# Tuning a minibinder against a helix-turn-helix regulator

The target is a helix-turn-helix transcriptional regulator from Eubacteriales, and the sequence here may be just one domain of it.

Target: MENLQDTTINCPYMTMQRLLSGKWTLLILCYLRRGALRFSELMRYMPTLTQATLTKQLRKLENDDLIKRTIYPEVPPRVEYELTETGKELLPVLDTLGQFGMKYLSTHLNIKPEEICSDAGTMDCRCHAIKTK

The binder is a 90-residue miniprotein.

Starting design: SDEERLAELLKALLKADFDVDPDELMHTVIEIEELTTSPKIRKRARELKSYIDLYAAAVGEEKYEEAAEEARKKAKEAYEKLKAEIEKEQ

Predicted structure:
């Protein structure tokens, strides 16, 4: 008996929808743009994110080969996450998505420029804390 | 002020239950490490964060089940040491 193949998996747009699914996926990838981060540093950037949710999102990104986990054998051990080469190839796409997001916030939602977070991926960014209507 | 915020965080840490709200505990420890002027408290907070990082890396994977439990045990030990250091310095 032949296994049915989900045609959604063969569609480039549905593949991207799956790769980028999840509330925090885009932000995590953007935060890793500048280099490896610890789990606790990612939690710091996203203070409303639970440990369970972050763990799940990191496992998904790792399974999709967009990030990799490295454990350094010091005491206490240092654990870091960073973009793979495949994950780095996604960054220009994320930049384009971010540009559209900024345009949408200003044009269709009439959010003032000073209320738009433009520093996603920095320590001071609080994209998750910005209210939406 | 940073001093008022740190005092709030230290009180929150002493009141916290390691097993009840680990997300609140983690955020509290992160801020304590950033704001404290005590080298000993900073060292203990950093140690706790490192073991929580390790636990998060191991949890949910069958091949790391023992490592996850050991990391949780060490995180709890680091938490108790952090509490003790805070109490000693107050």
């Amino acid at each position: 008996m032949e296994n049915l193949q989900d045609t959604t998996i063969n569609c480039p747009y549905m593949t991207m929808q799956r790769l980028l699914s999840g509330k925090w996926t885009l932000l995590i990838l953007c935060y890793l743009r500048r280099g490896a981060l610890r789990f606790s540093e990612l939690m710091r950037y996203m203070p409303t994110l639970t440990q369970a949710t972050l763990t799940k999102q990191l496992r998904k990104l790792e399974n999709d080969d967009l990030i990799k986990r490295t454990i350094y054998p010091e005491v206490p051990p240092r654990v870091e996450y960073e973009l793979t080469e495949t994950g780095k190839e996604l960054l220009p796409v994320l930049d384009t998505l971010g540009q559209f997001g900024m345009k949408y916030l200003s044009t269709h939602l009439n959010i003032k420029p000073e209320e738009i977070c433009s520093d996603a991926g920095t320590m001071d960014c609080r994209c998750h804390a910005i209210k939406t209507k | 002020s940073d001093e008022e915020r740190l005092a709030e965080l230290l009180k929150a840490l002493l009141k916290a239950d390691f097993d009840v709200d680990p997300d609140e505990l983690m955020h509290t420890v992160i801020e304590i490490e950033e704001l404290t002027t005590s080298p000993k408290i900073r060292k203990r907070a950093r140690e706790l964060k490192s073991y929580i990082d390790l636990y998060a890396a191991a949890v949910g994977e069958e091949k790391y089940e023992e490592a996850a439990e050991e990391a949780r045990k060490k995180a709890k030990e680091a938490y108790e040491k952090l509490k003790a250091e805070i109490e000693k310095e107050q």

The target's site spans helical residues (F39, S40, M43, R44, Q51, T55, R59), strand residues (R69, I71, V79, Y81) and loops (R38, M46 to T50, V75 to P77). The binder meets it with helices 2 and 3 and the loop that follows. Every mutation is in the binder, and each trial is compared with the running best. All structures and outcomes here are computed, not measured.

## Trial 1: I30D

Problem: What does aspartate do in place of I30, in helix 2 of the starting design?

Solution: I30D is computed to be highly unfavorable. Isoleucine rests against the target's R44, whereas the mutant cannot be placed reliably on the target. Aspartate might seem a natural partner for arginine, but this spot probably needs nonpolar bulk more than charge.

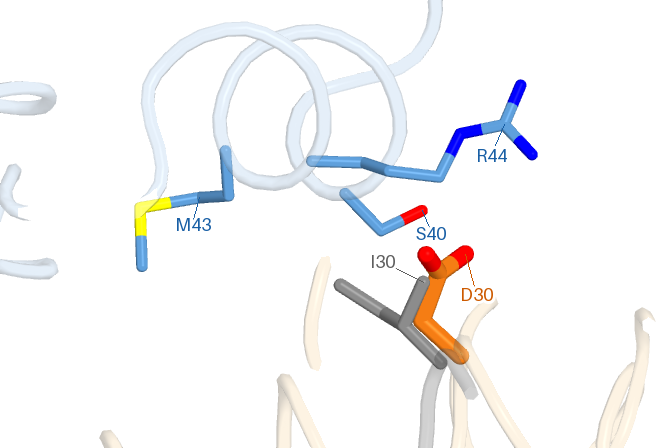
I30D near the target's S40, M43 and R44, with the old side chain gray, the new one orange and target residues blue. These views use one predicted model apiece and draw its polar contacts as dashes; the text goes by what most predictions agree on, which may be fewer bonds.

## Trial 2: D53I

Problem: Can isoleucine stand in for D53 in helix 3?

Solution: Predicted affinity falls sharply with D53I. Aspartate forms a salt bridge with the target's R38, touches F39, and hydrogen bonds to both the backbone and side chain of S40. Isoleucine can make none of those polar bonds, which may be why no convincing complex emerges.

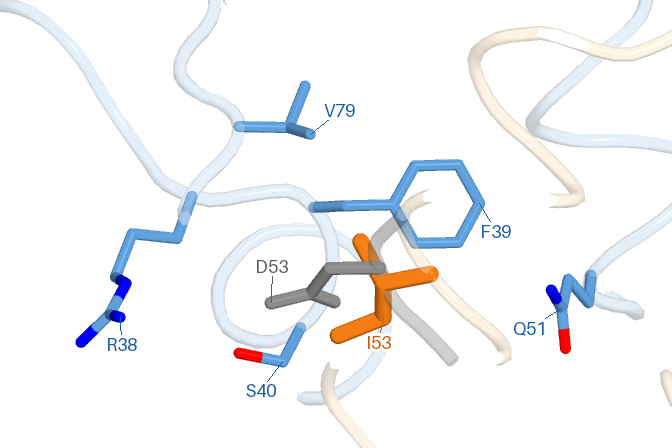
D53I beside the target's R38, F39 and S40.

## Trial 3: I52Q

Problem: How does glutamine fare at position 52 of helix 3?

Solution: I52Q is predicted to be tolerated, with no clear change, so the starting design stays. Isoleucine only grazes the target's Q51, while glutamine hydrogen bonds to it. However, the binder's M26 leaves the target's S40 and its D53 loses the bridge to R38, perhaps cancelling the gain.

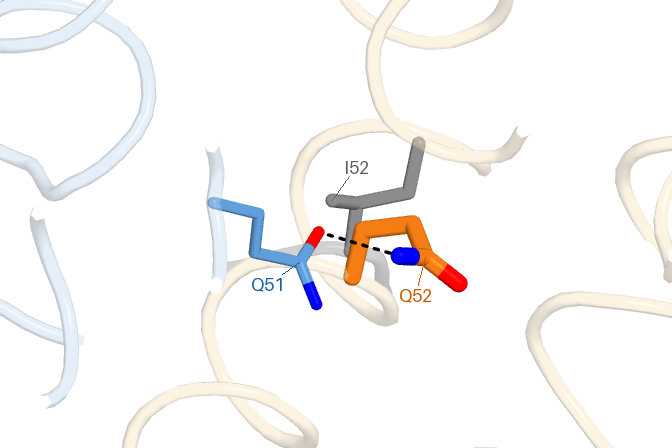
I52Q and the target's Q51.

## Trial 4: D53E

Problem: What if the acid at position 53 grows by one carbon?

Solution: Predicted binding is stronger with D53E, which becomes the running best. Glutamate retains aspartate's bonds to the target's R38 and S40 and its contact with F39, and now also nestles against R38 and S40. The binder's M26 picks up the target's M43. The extra length seems to give a snugger fit with the same chemistry.

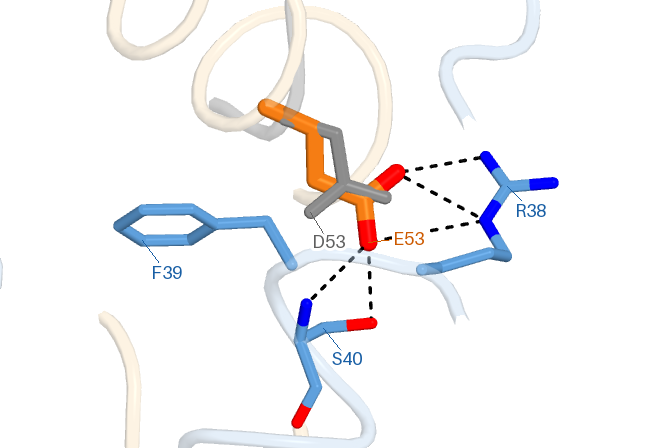
D53E with the target's R38, F39 and S40.

## Trial 5: E61W

Problem: What happens with tryptophan at position 61, in the loop after helix 3?

Solution: E61W is expected to hurt and is set aside. Glutamate forms salt bridges with the target's R59 and R69. Tryptophan lies against the target's R59, E62 and N63 but cannot pair with a charge. The binder's H27 gains a hydrogen bond, while P22, D23 and A56 lose theirs. Wider contact apparently fails to repay the lost polar interactions.

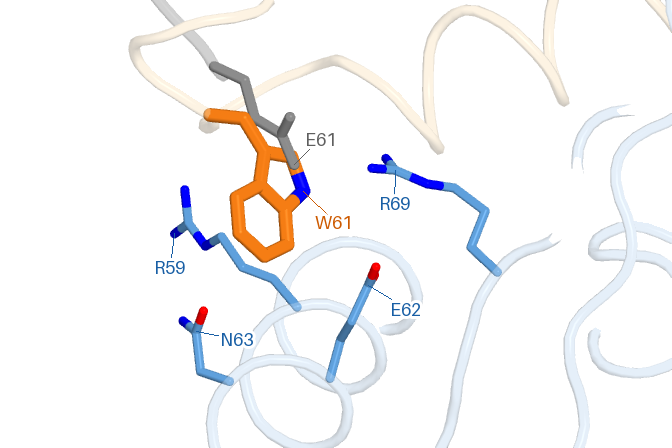
E61W among the target's R59, E62, N63 and R69.

## Trial 6: E53V

Problem: How does valine compare with glutamate at position 53?

Solution: E53V is predicted to be severely damaging. Glutamate's network with the target's R38, F39 and S40 gives way to a model with no dependable binding position. Together with isoleucine, this suggests that branched nonpolar side chains cannot replace an acid here.

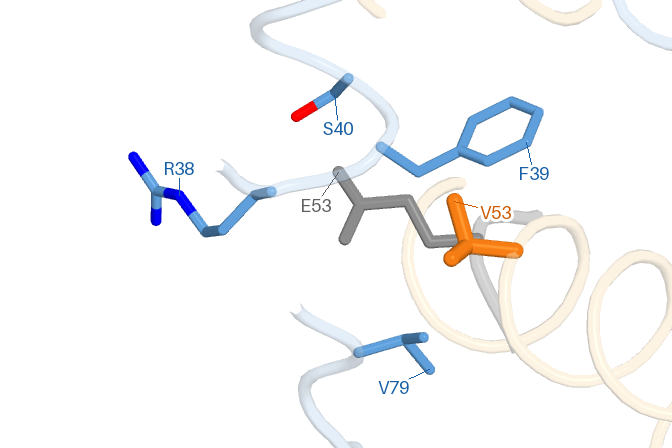
E53V near the target's R38, F39 and S40.

## Trial 7: A56R

Problem: What does arginine bring to position 56 of helix 3?

Solution: Predicted affinity rises, and A56R joins D53E in the running best. Alanine touches the target's F39 and makes a backbone hydrogen bond to R59. Arginine does both, also reaches Q51 and T55, and hydrogen bonds to T55. A long side chain with a polar tip plausibly suits this partly polar surface.

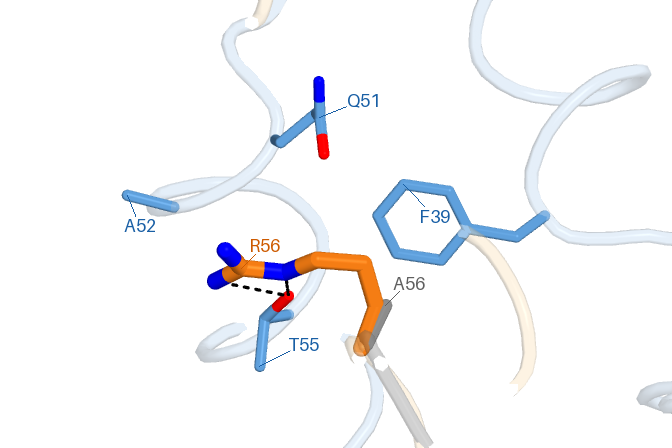
A56R with the target's F39, Q51 and T55.

## Trial 8: E65P

Problem: What is the effect of proline at position 65, in helix 4?

Solution: Predicted binding is much weaker with E65P. Neither residue makes lasting contact with the target. Although some contacts appear elsewhere, the binder's R56, A57 and E61 lose interactions with the target's R59 and R69. Proline lacks the backbone NH that helices rely on, so it may distort helix 4 and displace the preceding loop.

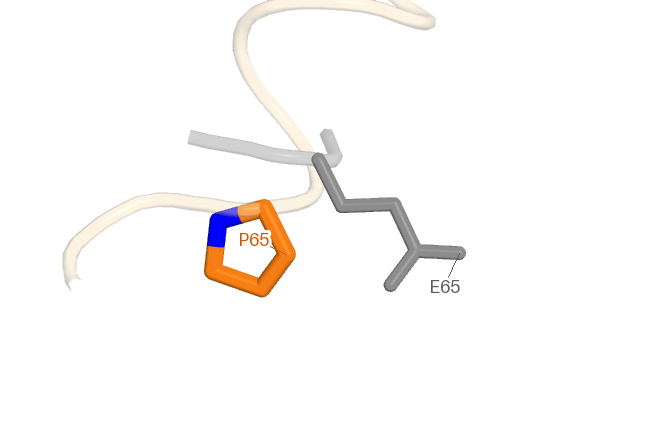
E65P, with no target residue near enough to draw.

## Trial 9: H27I

Problem: Does isoleucine suit position 27 of helix 2?

Solution: H27I is computed to be unfavorable. Histidine touches the target's M43 and P47 and hydrogen bonds to the P47 backbone, while isoleucine keeps only M43. The binder's L54 gains the target's I71, but its R56 loses the bond to R59. This target loop probably prefers a hydrogen bond donor.

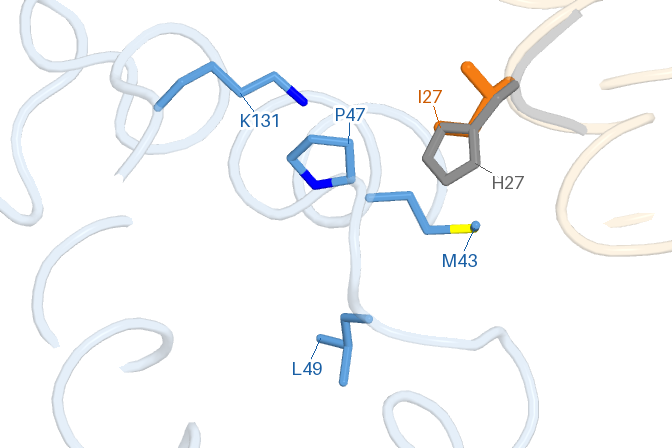
H27I near the target's M43, P47 and L49.

## Trial 10: E47A

Problem: What follows from trimming E47 in helix 3 to alanine?

Solution: Predicted affinity is essentially unchanged, and E47A is not kept. Glutamate leans on the target's P76, which alanine hardly reaches. Meanwhile the binder's Y51 and L54 gain contact with the target's P77 and I71, respectively. The glutamate contact looks dispensable or easily offset.

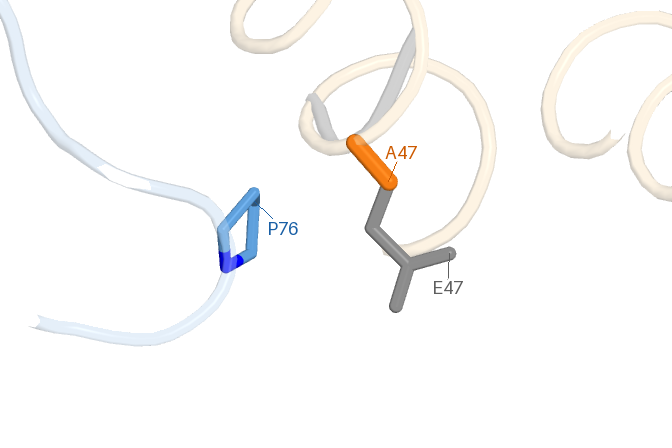
E47A and the target's P76.

## Trial 11: M26L/H27R/R56A/A58Y

Problem: How do two mutations in helix 2 combine with two in helix 3?

Solution: M26L/H27R/R56A/A58Y is predicted to be advantageous and becomes the running best. L26 keeps methionine's contact with the target's M43 and trades S40 for F39 and Q51. Where histidine bonded to the backbone of the target's P47, R27 bonds to that of M43, M46, P47 and L49, a natural role for arginine's donor-rich tip. Y58 reaches the target's I71, which alanine did not. Returning to A56 gives up the target's Q51, T55 and R59 but keeps F39. No single mutation can be credited, and the reversal does not show that alanine beats arginine.

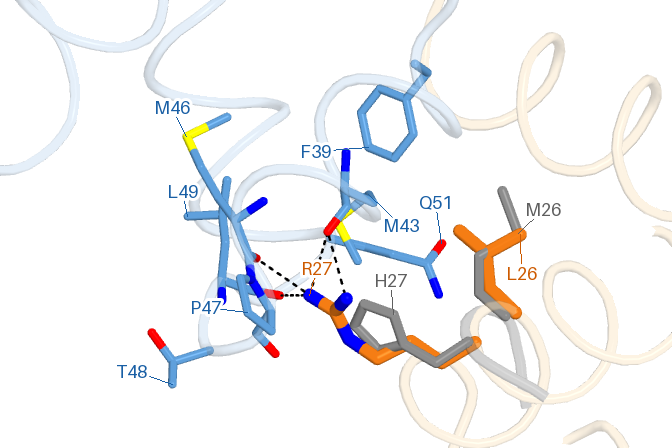
H27R and M26L with the target's F39, M43, M46, P47, L49 and Q51.

## Trial 12: G60E

Problem: What does glutamate do at position 60, in the loop after helix 3?

Solution: Predicted affinity falls with G60E. Glycine just brushes the target's R59, and glutamate brushes K56 and R59 without forming a salt bridge. The binder's D23 also loses a hydrogen bond to the target's Q51. These contacts explain little, though the loop may need glycine's backbone freedom.

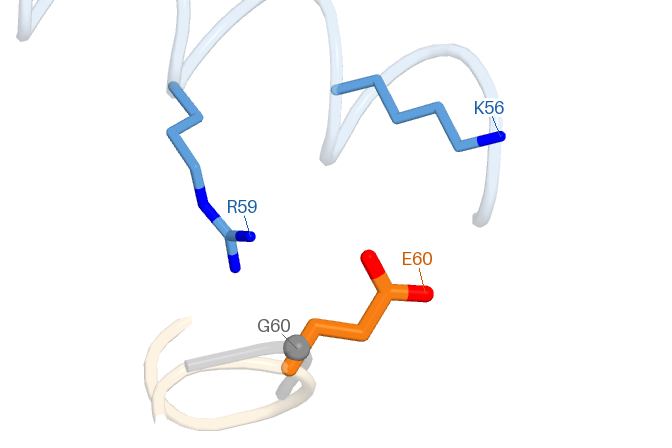
G60E near the target's K56 and R59.

## Trial 13: S50T/L54R/A56I/V59Q

Problem: What comes of changing helix 3 and the following loop together?

Solution: S50T/L54R/A56I/V59Q is expected to hurt badly. The binder's T50 keeps serine's contacts and adds the target's P77, I56 adds Q51, and Q59 preserves the backbone bond to R59. R54 bonds to the target's Y72 backbone but abandons leucine's contacts with I71 and V79. The binder's P22, D23 and L26 all lose interactions with the target's Q51. Placing a charge on a nonpolar patch may contribute, but the causes cannot be separated.

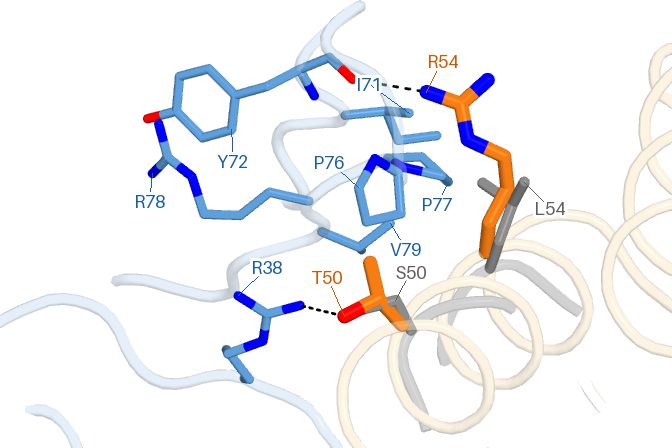
L54R and S50T with the target's R38, I71, Y72, P76, P77 and V79.

## Trial 14: K49Y

Problem: How does tyrosine fare in place of K49 in helix 3?

Solution: K49Y is computed to be strongly unfavorable. Lysine touches the target's S40 and sits near the similarly charged R38. Tyrosine keeps the S40 contact and removes that apparent repulsion, so the contacts do not account for the result.

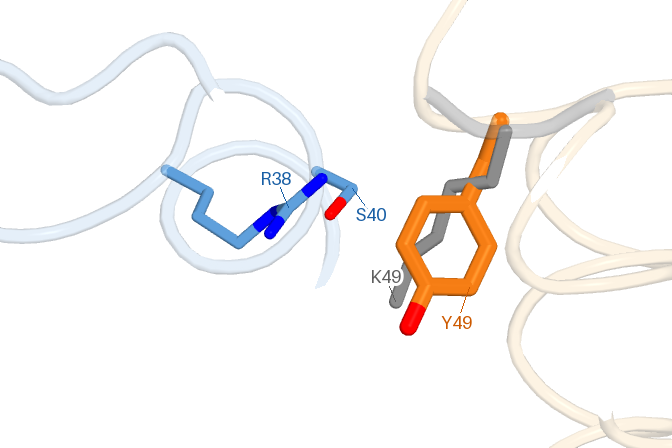
K49Y beside the target's R38 and S40.

## Trial 15: P22N/L26F/K49R/L54A

Problem: What is the net effect of these mutations across helices 2 and 3?

Solution: Predicted binding is about the same with P22N/L26F/K49R/L54A, so the running best stands. N22 loses proline's backbone bond to the target's Q51, but the binder's V20 supplies one. F26 adds the target's S40 to leucine's contacts, and R49 behaves much like lysine. A54 keeps the target's P77 while losing I71 and V79. Gains and losses may balance.

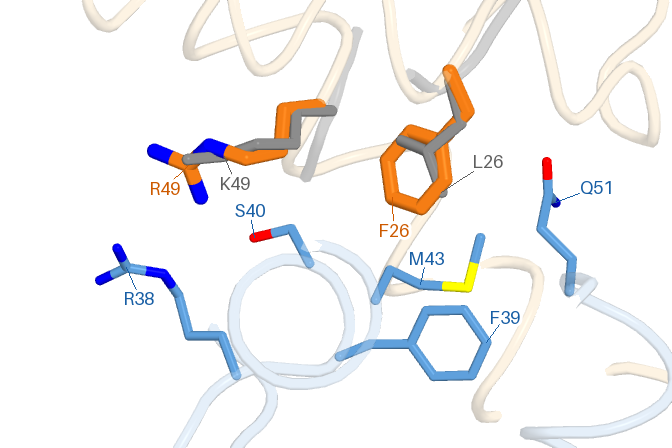
L26F and K49R with the target's R38, F39, S40, M43 and Q51.

## Trial 16: D23Y/R27V/S50Y/A57T

Problem: What happens with a tyrosine and a branched residue in each of helices 2 and 3?

Solution: Predicted affinity drops steeply with D23Y/R27V/S50Y/A57T, and no trustworthy arrangement is found. In the running best, D23 hydrogen bonds to the target's Q51, R27 to the backbone around P47, and S50 to R38, while A57 sits against V79 and bonds to R59 and R69 through its backbone. Lost bonds and crowding are both plausible causes, but no one mutation can be blamed.

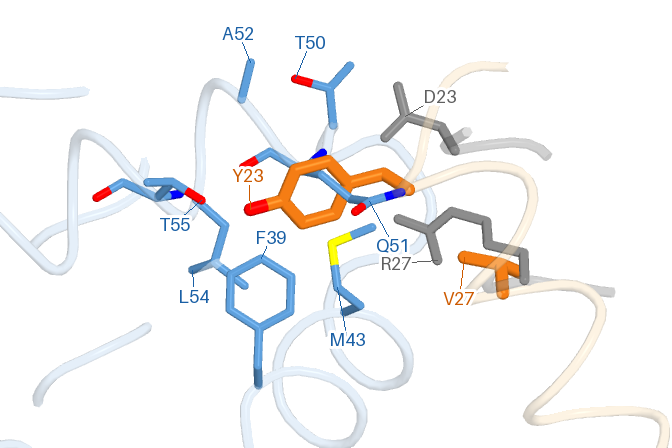
R27V and D23Y, overlaid on the earlier design's pose, near the target's F39, M43, T50 and Q51.

## The overall best design

The best design comes from trial 11 and carries M26L/H27R/D53E/A58Y relative to the start. Its predicted binding is far stronger than the starting design's, and its interface is modelled with confidence.

Final design: SDEERLAELLKALLKADFDVDPDELLRTVIEIEELTTSPKIRKRARELKSYIELYAAYVGEEKYEEAAEEARKKAKEAYEKLKAEIEKEQ

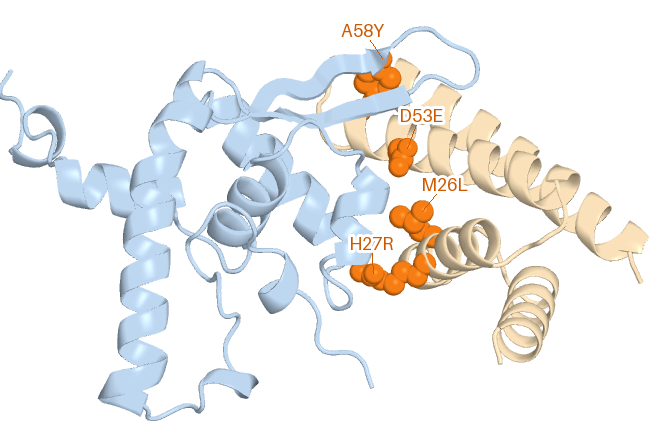
The final complex, with the target pale blue, the binder pale orange and side chains that differ from the start as orange spheres.

## What this target wants

The predictions favor an acid at binder position 53, preferably glutamate, to engage the target's R38 and S40. They also favor a hydrogen bond donor at 27 for the backbone around the target's P47, nonpolar isoleucine at 30, and glutamate at 61 facing the target's R59.

With less direct support, they favor nonpolar or aromatic side chains at binder position 26, against the target's F39 and M43, and at 54 and 58, near its I71. The binder's D23, S50 and A57 supply hydrogen bonds in the best model, though none is tested alone. Position 56 accommodates alanine or arginine, and the substitutions tried at 47 and 52 make little difference.

The predictions argue against branched nonpolar residues at binder positions 53 and 27, aspartate at 30, tyrosine at 49 and tryptophan at 61. They also favor keeping the binder's G60 and avoiding proline at 65, even though those positions have little or no contact with the target.